Side-chain swaps in a minibinder against a DUF551 domain-containing protein

The target was a DUF551 domain-containing protein from Enterobacterales: MEWIKCSERMPEDRSGVLLWDADLEEVISGHYSHKTQLFYHHGHLIENEITHWCMPPQPEFFKLVVASN

The starting design was a helical minibinder of 81 residues: MSKEEVEEVLKGFEDLIKYLKENGMKEAEKAAKALLELAKGMPEVGAAHLKALKDKVKKLSPKEAAEVLEEHVKEMELAAQ

Structure prediction before any mutation:
Amino acid sequence: MEWIKCSERMPEDRSGVLLWDADLEEVISGHYSHKTQLFYHHGHLIENEITHWCMPPQPEFFKLVVASN
Amino acid sequence: MSKEEVEEVLKGFEDLIKYLKENGMKEAEKAAKALLELAKGMPEVGAAHLKALKDKVKKLSPKEAAEVLEEHVKEMELAAQ
Repeated sequence: MEWIKCSERMPEDRSGVLLWDADLEEVISGHYSHKTQLFYHHGHLIENEITHWCMPPQPEFFKLVVASN
Repeated sequence: MSKEEVEEVLKGFEDLIKYLKENGMKEAEKAAKALLELAKGMPEVGAAHLKALKDKVKKLSPKEAAEVLEEHVKEMELAAQ
């Protein structure tokens, strides 16, 4: 799992990611909209400062089957 | 939220709608009207969206404003679920 600074690059539009809420010092799931340039958690706008994001790890048990295709 | 805070949020969306109408931004106006109705049912969520929109719409083209406001509608609709 690789944390990426929002100052370096933003997530893909509306992609489900893990977010670092710097104000609460917590991880929250959410997405970024390139249209609004804002972060959301299930439609609720995140007003706190989001400083990092990462792609969540995928369940391993299906990756071997998909990757062999 | 107090009654006064709710009324201020709804007035903020009404003022936004008035601005868009006066500037002929029909698609953005339609989206802002949808935001007002959603905010009536979810005033705390509406307050956050209004705050994020404050003064930004004036810097956008009509097409950009419609896209931004429609995205806010999409997110508020998701929050209503």

The site comprised target strands bearing His31, Ser33 and Tyr40, together with nearby loops. From binder helix 4, Glu71 and Glu75 formed salt bridges with target Arg14, while from helix 3, Ala48 and Lys51 met target Glu47. All structures and binding outcomes here were predicted by computer, not measured. Every swap was in the binder, and each variant was built on and compared with the baseline, the best design up to that point.

The first variant combined p.Met76Leu and p.Leu78Ile in helix 4. Met76 had grazed target Gly43, and Leu78 had rested on target His42 and Gly43. The pair outperformed the start in silico and became the baseline. Both new residues kept those contacts, but binder His49 now lay against target Tyr40 and hydrogen-bonded to the Gly43 backbone, and binder Ala48 reached target Leu45. Some packing on target His31 and His44 was lost. The swaps may together have seated helix 3 better.

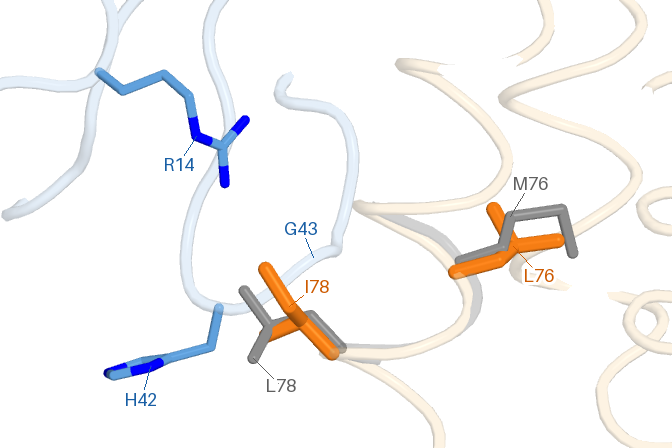
The p.Leu78Ile and p.Met76Leu swaps near target Arg14, His42 and Gly43, with old side chains gray, new ones orange and target residues blue. The close-ups each come from a single predicted structure, whose polar contacts are dashed; the text counts only contacts that most of the models share.

Next came p.Lys56Ile in helix 3, with p.Glu75Asp and p.Leu76Asp. Lys56 had brushed target Thr36 and Leu38, and Leu76 target Gly43. Glu75, besides pairing with target Arg14, had hydrogen-bonded to His31 and pressed on Tyr40 and Gly43. This variant underperformed badly in silico, yielding no reliable pose. Aspartate is one carbon shorter than glutamate and may have fallen short of those partners.

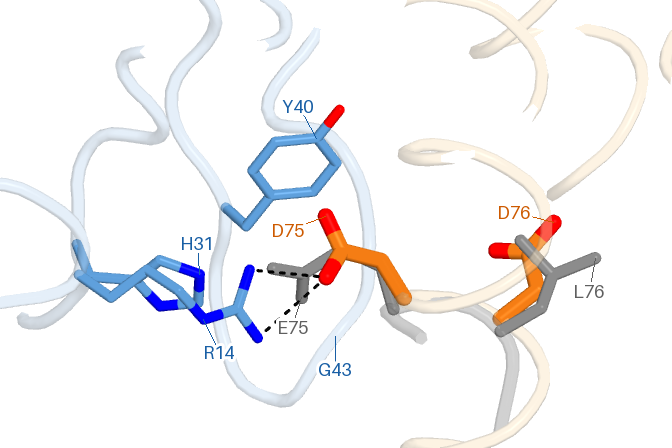
The p.Glu75Asp and p.Leu76Asp swaps with target Arg14, His31, Tyr40 and Gly43.

Lys56 and Glu75 changed again in a variant carrying p.Lys56Met, p.Glu71Asp and p.Glu75Tyr. Glu71 had paired with target Arg14, hydrogen-bonded to Ser33 and leaned on Lys35 and Thr36. In silico, the trio underperformed by a wide margin. The binder shifted, with Met56 meeting target Gln37 and Tyr75 keeping the bond to target His31. Both salt bridges to target Arg14 vanished, probably a major cost.

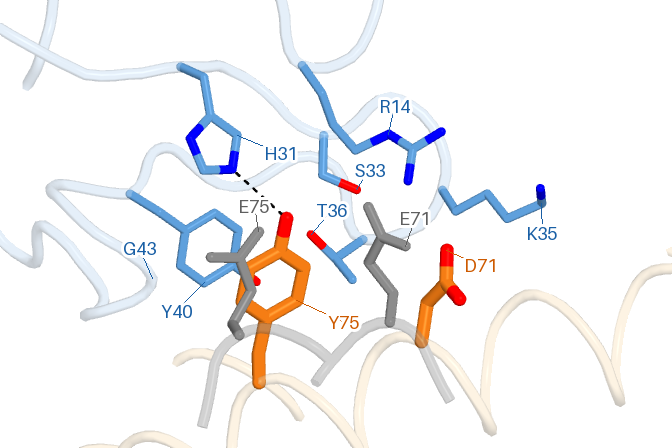
The p.Glu75Tyr and p.Glu71Asp swaps among target Arg14, His31, Ser33, Lys35 and Tyr40.

The swaps p.Lys56Leu and p.Val68Asp replaced two lightly engaged residues, Lys56 near target Thr36 and Leu38, and Val68 of helix 4 near target Lys35 and Thr36. They heavily underperformed in silico. No dependable pose emerged, so contacts could not explain why.

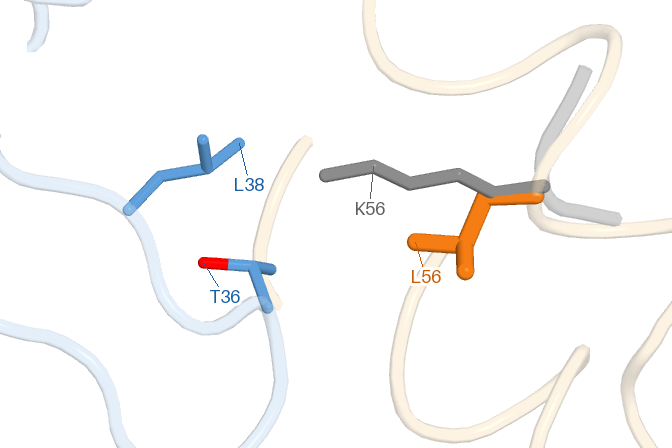
The p.Lys56Leu swap, overlaid on the baseline pose, beside target Thr36 and Leu38.

In helix 2, p.Glu27Asp shortened a residue with no lasting target contact. It roughly matched the baseline in silico and was not kept. Asp27 retained the charge and likewise stayed clear of the target.

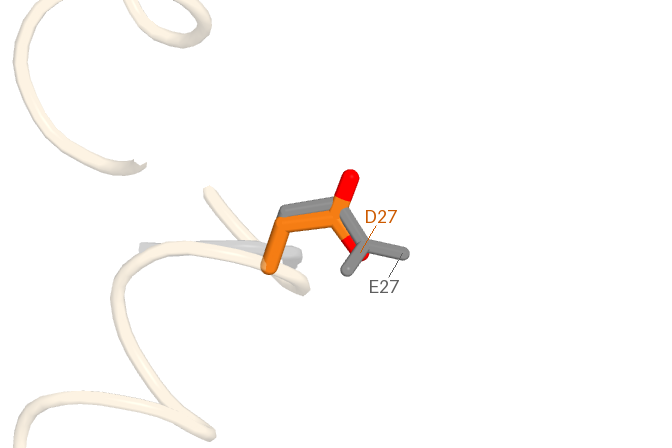
The p.Glu27Asp swap, with no target residue close enough to draw.

Then p.Glu27Asp returned alongside p.Ala34Lys in helix 2 and p.Leu53Ile in helix 3, all at positions without steady target contact. This combination outperformed the baseline in silico, and all three swaps were carried forward. None gained a contact, so any benefit presumably arose within the binder. Since Asp27 alone had changed little, the other swaps likely contributed.

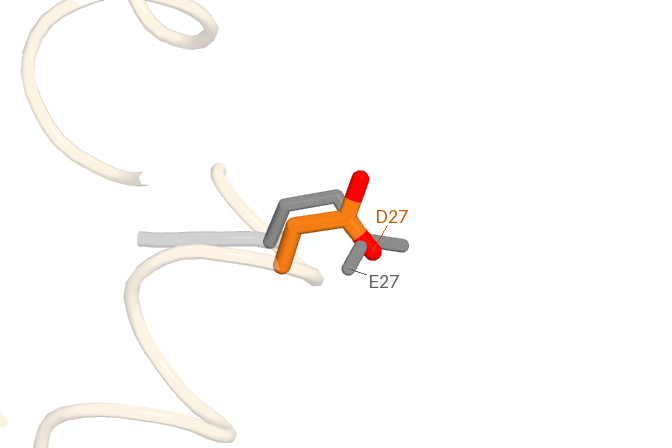
The p.Glu27Asp swap in the triple variant, with no target residue nearby.

Gly46 in helix 3, also without a regular target partner, was changed by p.Gly46Ala. In silico the single swap outperformed the baseline, and it was retained. Ala46 made no steady contact either, and the salt bridge from binder Lys51 to target Glu47 disappeared. Alanine favors helices more than glycine does, so it may have steadied helix 3.

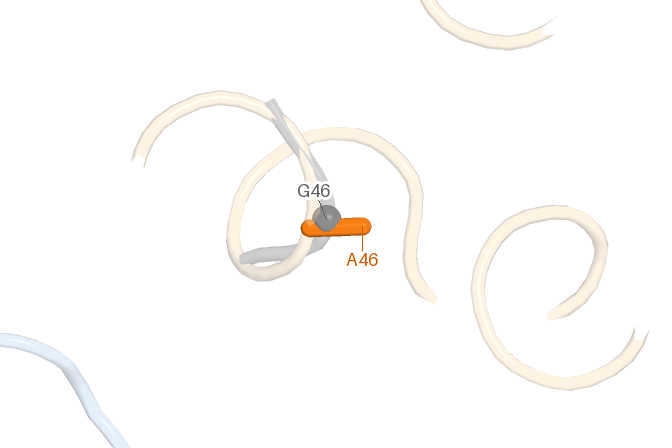
The p.Gly46Ala swap, with no target residue in range.

One turn along, p.His49Tyr replaced the histidine that lay against target Tyr40 and Leu45 and bonded to the Gly43 backbone. The result underperformed in silico. Tyr49 preserved these contacts, and binder His72 gained a hydrogen bond to target Tyr40, but binder Glu75 lost its packing on target Gly43. The larger ring perhaps disturbed the neighboring fit.

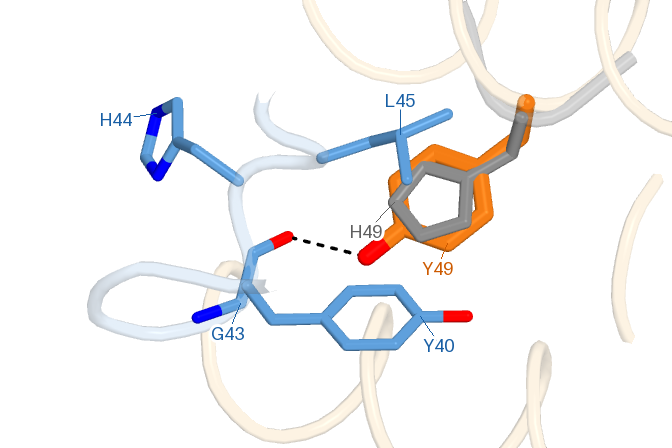
The p.His49Tyr swap with target Tyr40, Gly43, His44 and Leu45.

Another variant joined p.Ala48Leu, p.Val68His and p.Lys74Asp. Ala48 had sat against target Glu47, Val68 had skimmed target Lys35 and Thr36, and Lys74 in helix 4 had lain on target Arg14 despite their like charges. It underperformed sharply in silico. His68 reached target Thr36, but Leu48 made only glancing contact, and Asp74 formed no salt bridge. Binder Lys56 also lost a hydrogen bond that the baseline by now made to the target Thr36 backbone. These losses plausibly outweighed the gains.

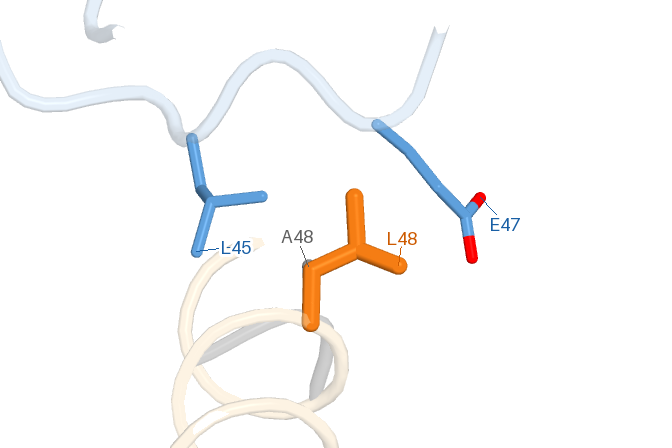
The p.Ala48Leu swap beside target Leu45 and Glu47.

Val68 and Lys74 were replaced again by p.Val68Tyr and p.Lys74Arg, together with p.Ala79Tyr, where the helix 4 alanine had touched target Gly43. The in silico outcome was severe underperformance. Tyr68 settled on target Thr36, and the other two kept their partners, but binder Lys56 again lost its backbone bond. A ring at position 68 may have crowded that loop.

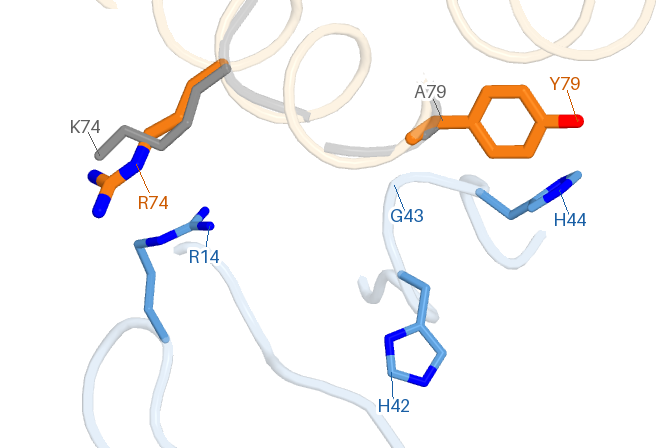
The p.Ala79Tyr and p.Lys74Arg swaps with target Arg14, His42, Gly43 and His44.

With p.Glu71Arg and p.Leu76Met, one partner of target Arg14 reversed its charge, and the residue grazing target Gly43 reverted to methionine. The pair greatly underperformed in silico and could not be placed reliably. Repulsion between binder Arg71 and target Arg14 was a likely contributor.

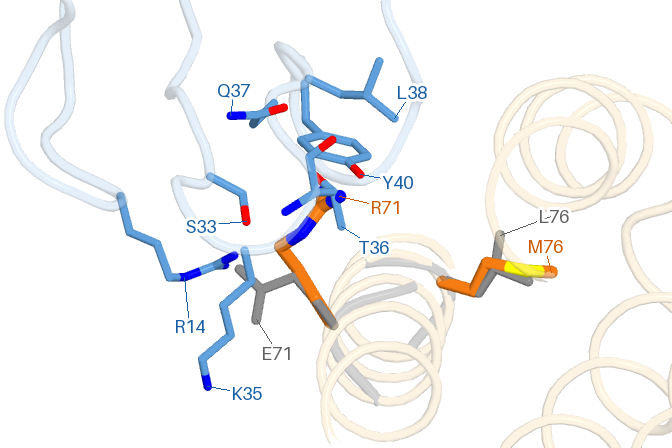
The p.Glu71Arg and p.Leu76Met swaps, overlaid on the baseline pose, with target Arg14, Ser33, Lys35 and Thr36.

The swaps p.His49Ala, p.Lys74Glu and p.Ile78Leu altered residues resting on target Tyr40, Arg14 and His42, respectively. Together they underperformed steeply in silico. Leu78 held its contacts, but Glu74 found no steady partner, and Ala49 merely brushed target Leu45. Losing the histidine's ring and hydrogen bond probably hurt, although that swap was not isolated.

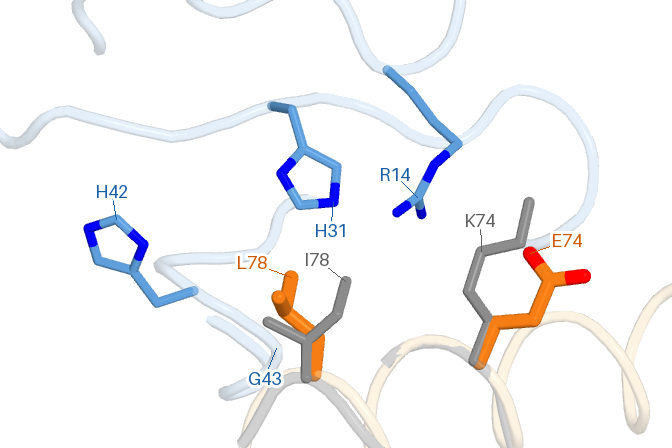
The p.Ile78Leu and p.Lys74Glu swaps near target Arg14, His31, His42 and Gly43.

Leu76, at the edge of target Gly43, and Ile78, against target His42 and Gly43, then underwent p.Leu76Tyr and p.Ile78Glu. This design strongly underperformed in silico. Glu78 added a salt bridge to target Arg14, yet Tyr76 made no lasting contact, and binder His49 let go of target Tyr40 and Gly43. The extra charge pair apparently could not compensate.

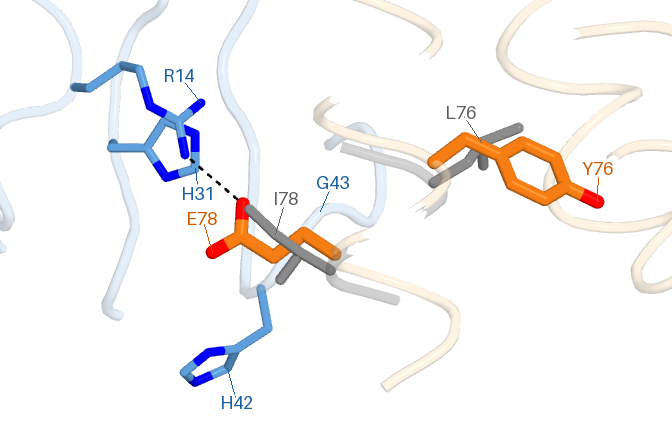
The p.Ile78Glu and p.Leu76Tyr swaps near target Arg14, His31, His42 and Gly43.

A further variant combined p.Ile17Val, off the interface in helix 1, with p.Ala48Lys and p.Ile78Ala. Ala48 had contacted target Glu47, and Ile78 target His42 and Gly43. It underperformed in silico, and the gap was large. Lys48 lay against Glu47 without forming a salt bridge, while Ala78 scarcely reached its partners, suggesting that alanine was too small there.

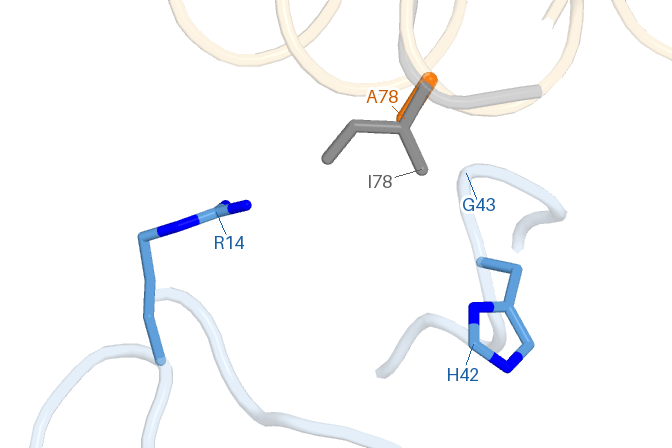
The p.Ile78Ala swap with target Arg14, His42 and Gly43.

The swaps p.Lys56Leu, p.Glu75Gln and p.Ala79Ser changed partners of target Thr36, Arg14 and Gly43, respectively. In silico, they underperformed badly. Ser79 stayed on target Gly43, but Leu56 could not supply lysine's hydrogen bond. Neutral Gln75 kept the bond to target His31 while losing the salt bridge, which suggested that charge mattered as well as length.

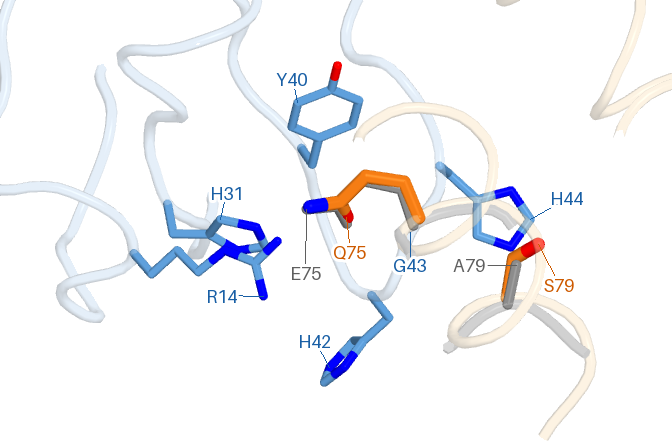
The p.Glu75Gln and p.Ala79Ser swaps with target Arg14, His31, Tyr40 and Gly43.

Both glutamates facing target Arg14, and the isoleucine on target His42, were exchanged in p.Glu71Arg, p.Glu75Asp and p.Ile78Ser. The variant underperformed severely in silico, with no trustworthy pose. Reversing one charge and shortening the other acid may have undone the pairing with Arg14.

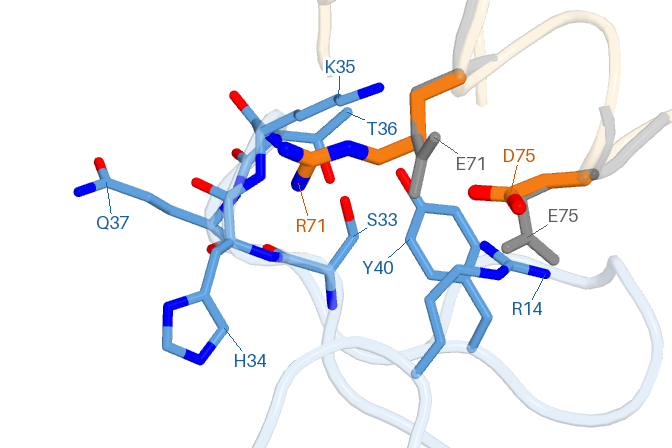
The p.Glu71Arg and p.Glu75Asp swaps, overlaid on the baseline pose, with target Arg14, Ser33, Lys35 and Tyr40.

The pair p.Val68Leu and p.Leu76Tyr enlarged residues that had only skimmed the target, the former at Lys35 and Thr36 and the latter at Gly43. It underperformed heavily in silico. Leu68 gained packing on target Thr36, but binder Val45 left target His44, and binder His49 lost target Tyr40 and Gly43. Both Tyr76 variants shared that His49 loss, so the bulky ring may have displaced helix 3.

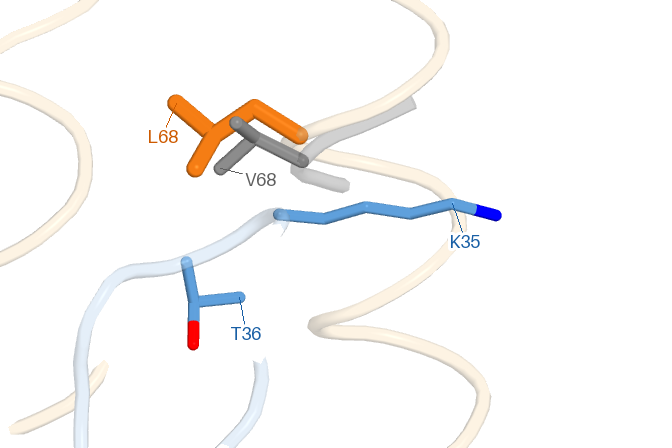
The p.Val68Leu swap beside target Lys35 and Thr36.

The best design thus carried p.Glu27Asp, p.Ala34Lys, p.Gly46Ala, p.Leu53Ile, p.Met76Leu and p.Leu78Ile. It far outperformed the start in silico, with a confidently predicted interface.

Its sequence was: MSKEEVEEVLKGFEDLIKYLKENGMKDAEKAAKKLLELAKGMPEVAAAHLKAIKDKVKKLSPKEAAEVLEEHVKELEIAAQ

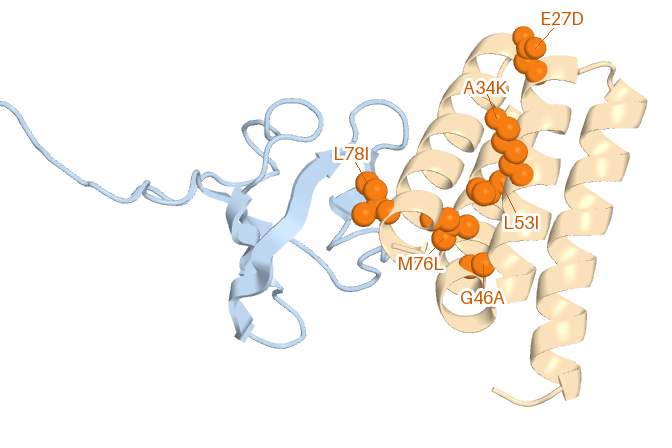
The final complex, with the target pale blue, the binder pale orange and side chains that differ from the start as orange spheres.

Most swaps came in groups, so the lessons for single positions remained inferences. The predictions favored glutamates at binder positions 71 and 75, long enough to pair with target Arg14 while bonding to Ser33 and His31. They also favored binder His49 against target Tyr40, Gly43 and Leu45, binder Lys56 bonded to the target Thr36 backbone, and binder Lys74 alongside target Arg14. At the target's His42 and Gly43, they preferred a branched nonpolar residue at binder position 78, with leucine at 76 and small alanines at 46, 48 and 79. They disfavored variants with acids at 74, tyrosine at 49 or 76, or larger or acidic residues at 68. Added salt bridges, to target Glu47 or Arg14, brought no predicted advantage in variants that disturbed this arrangement.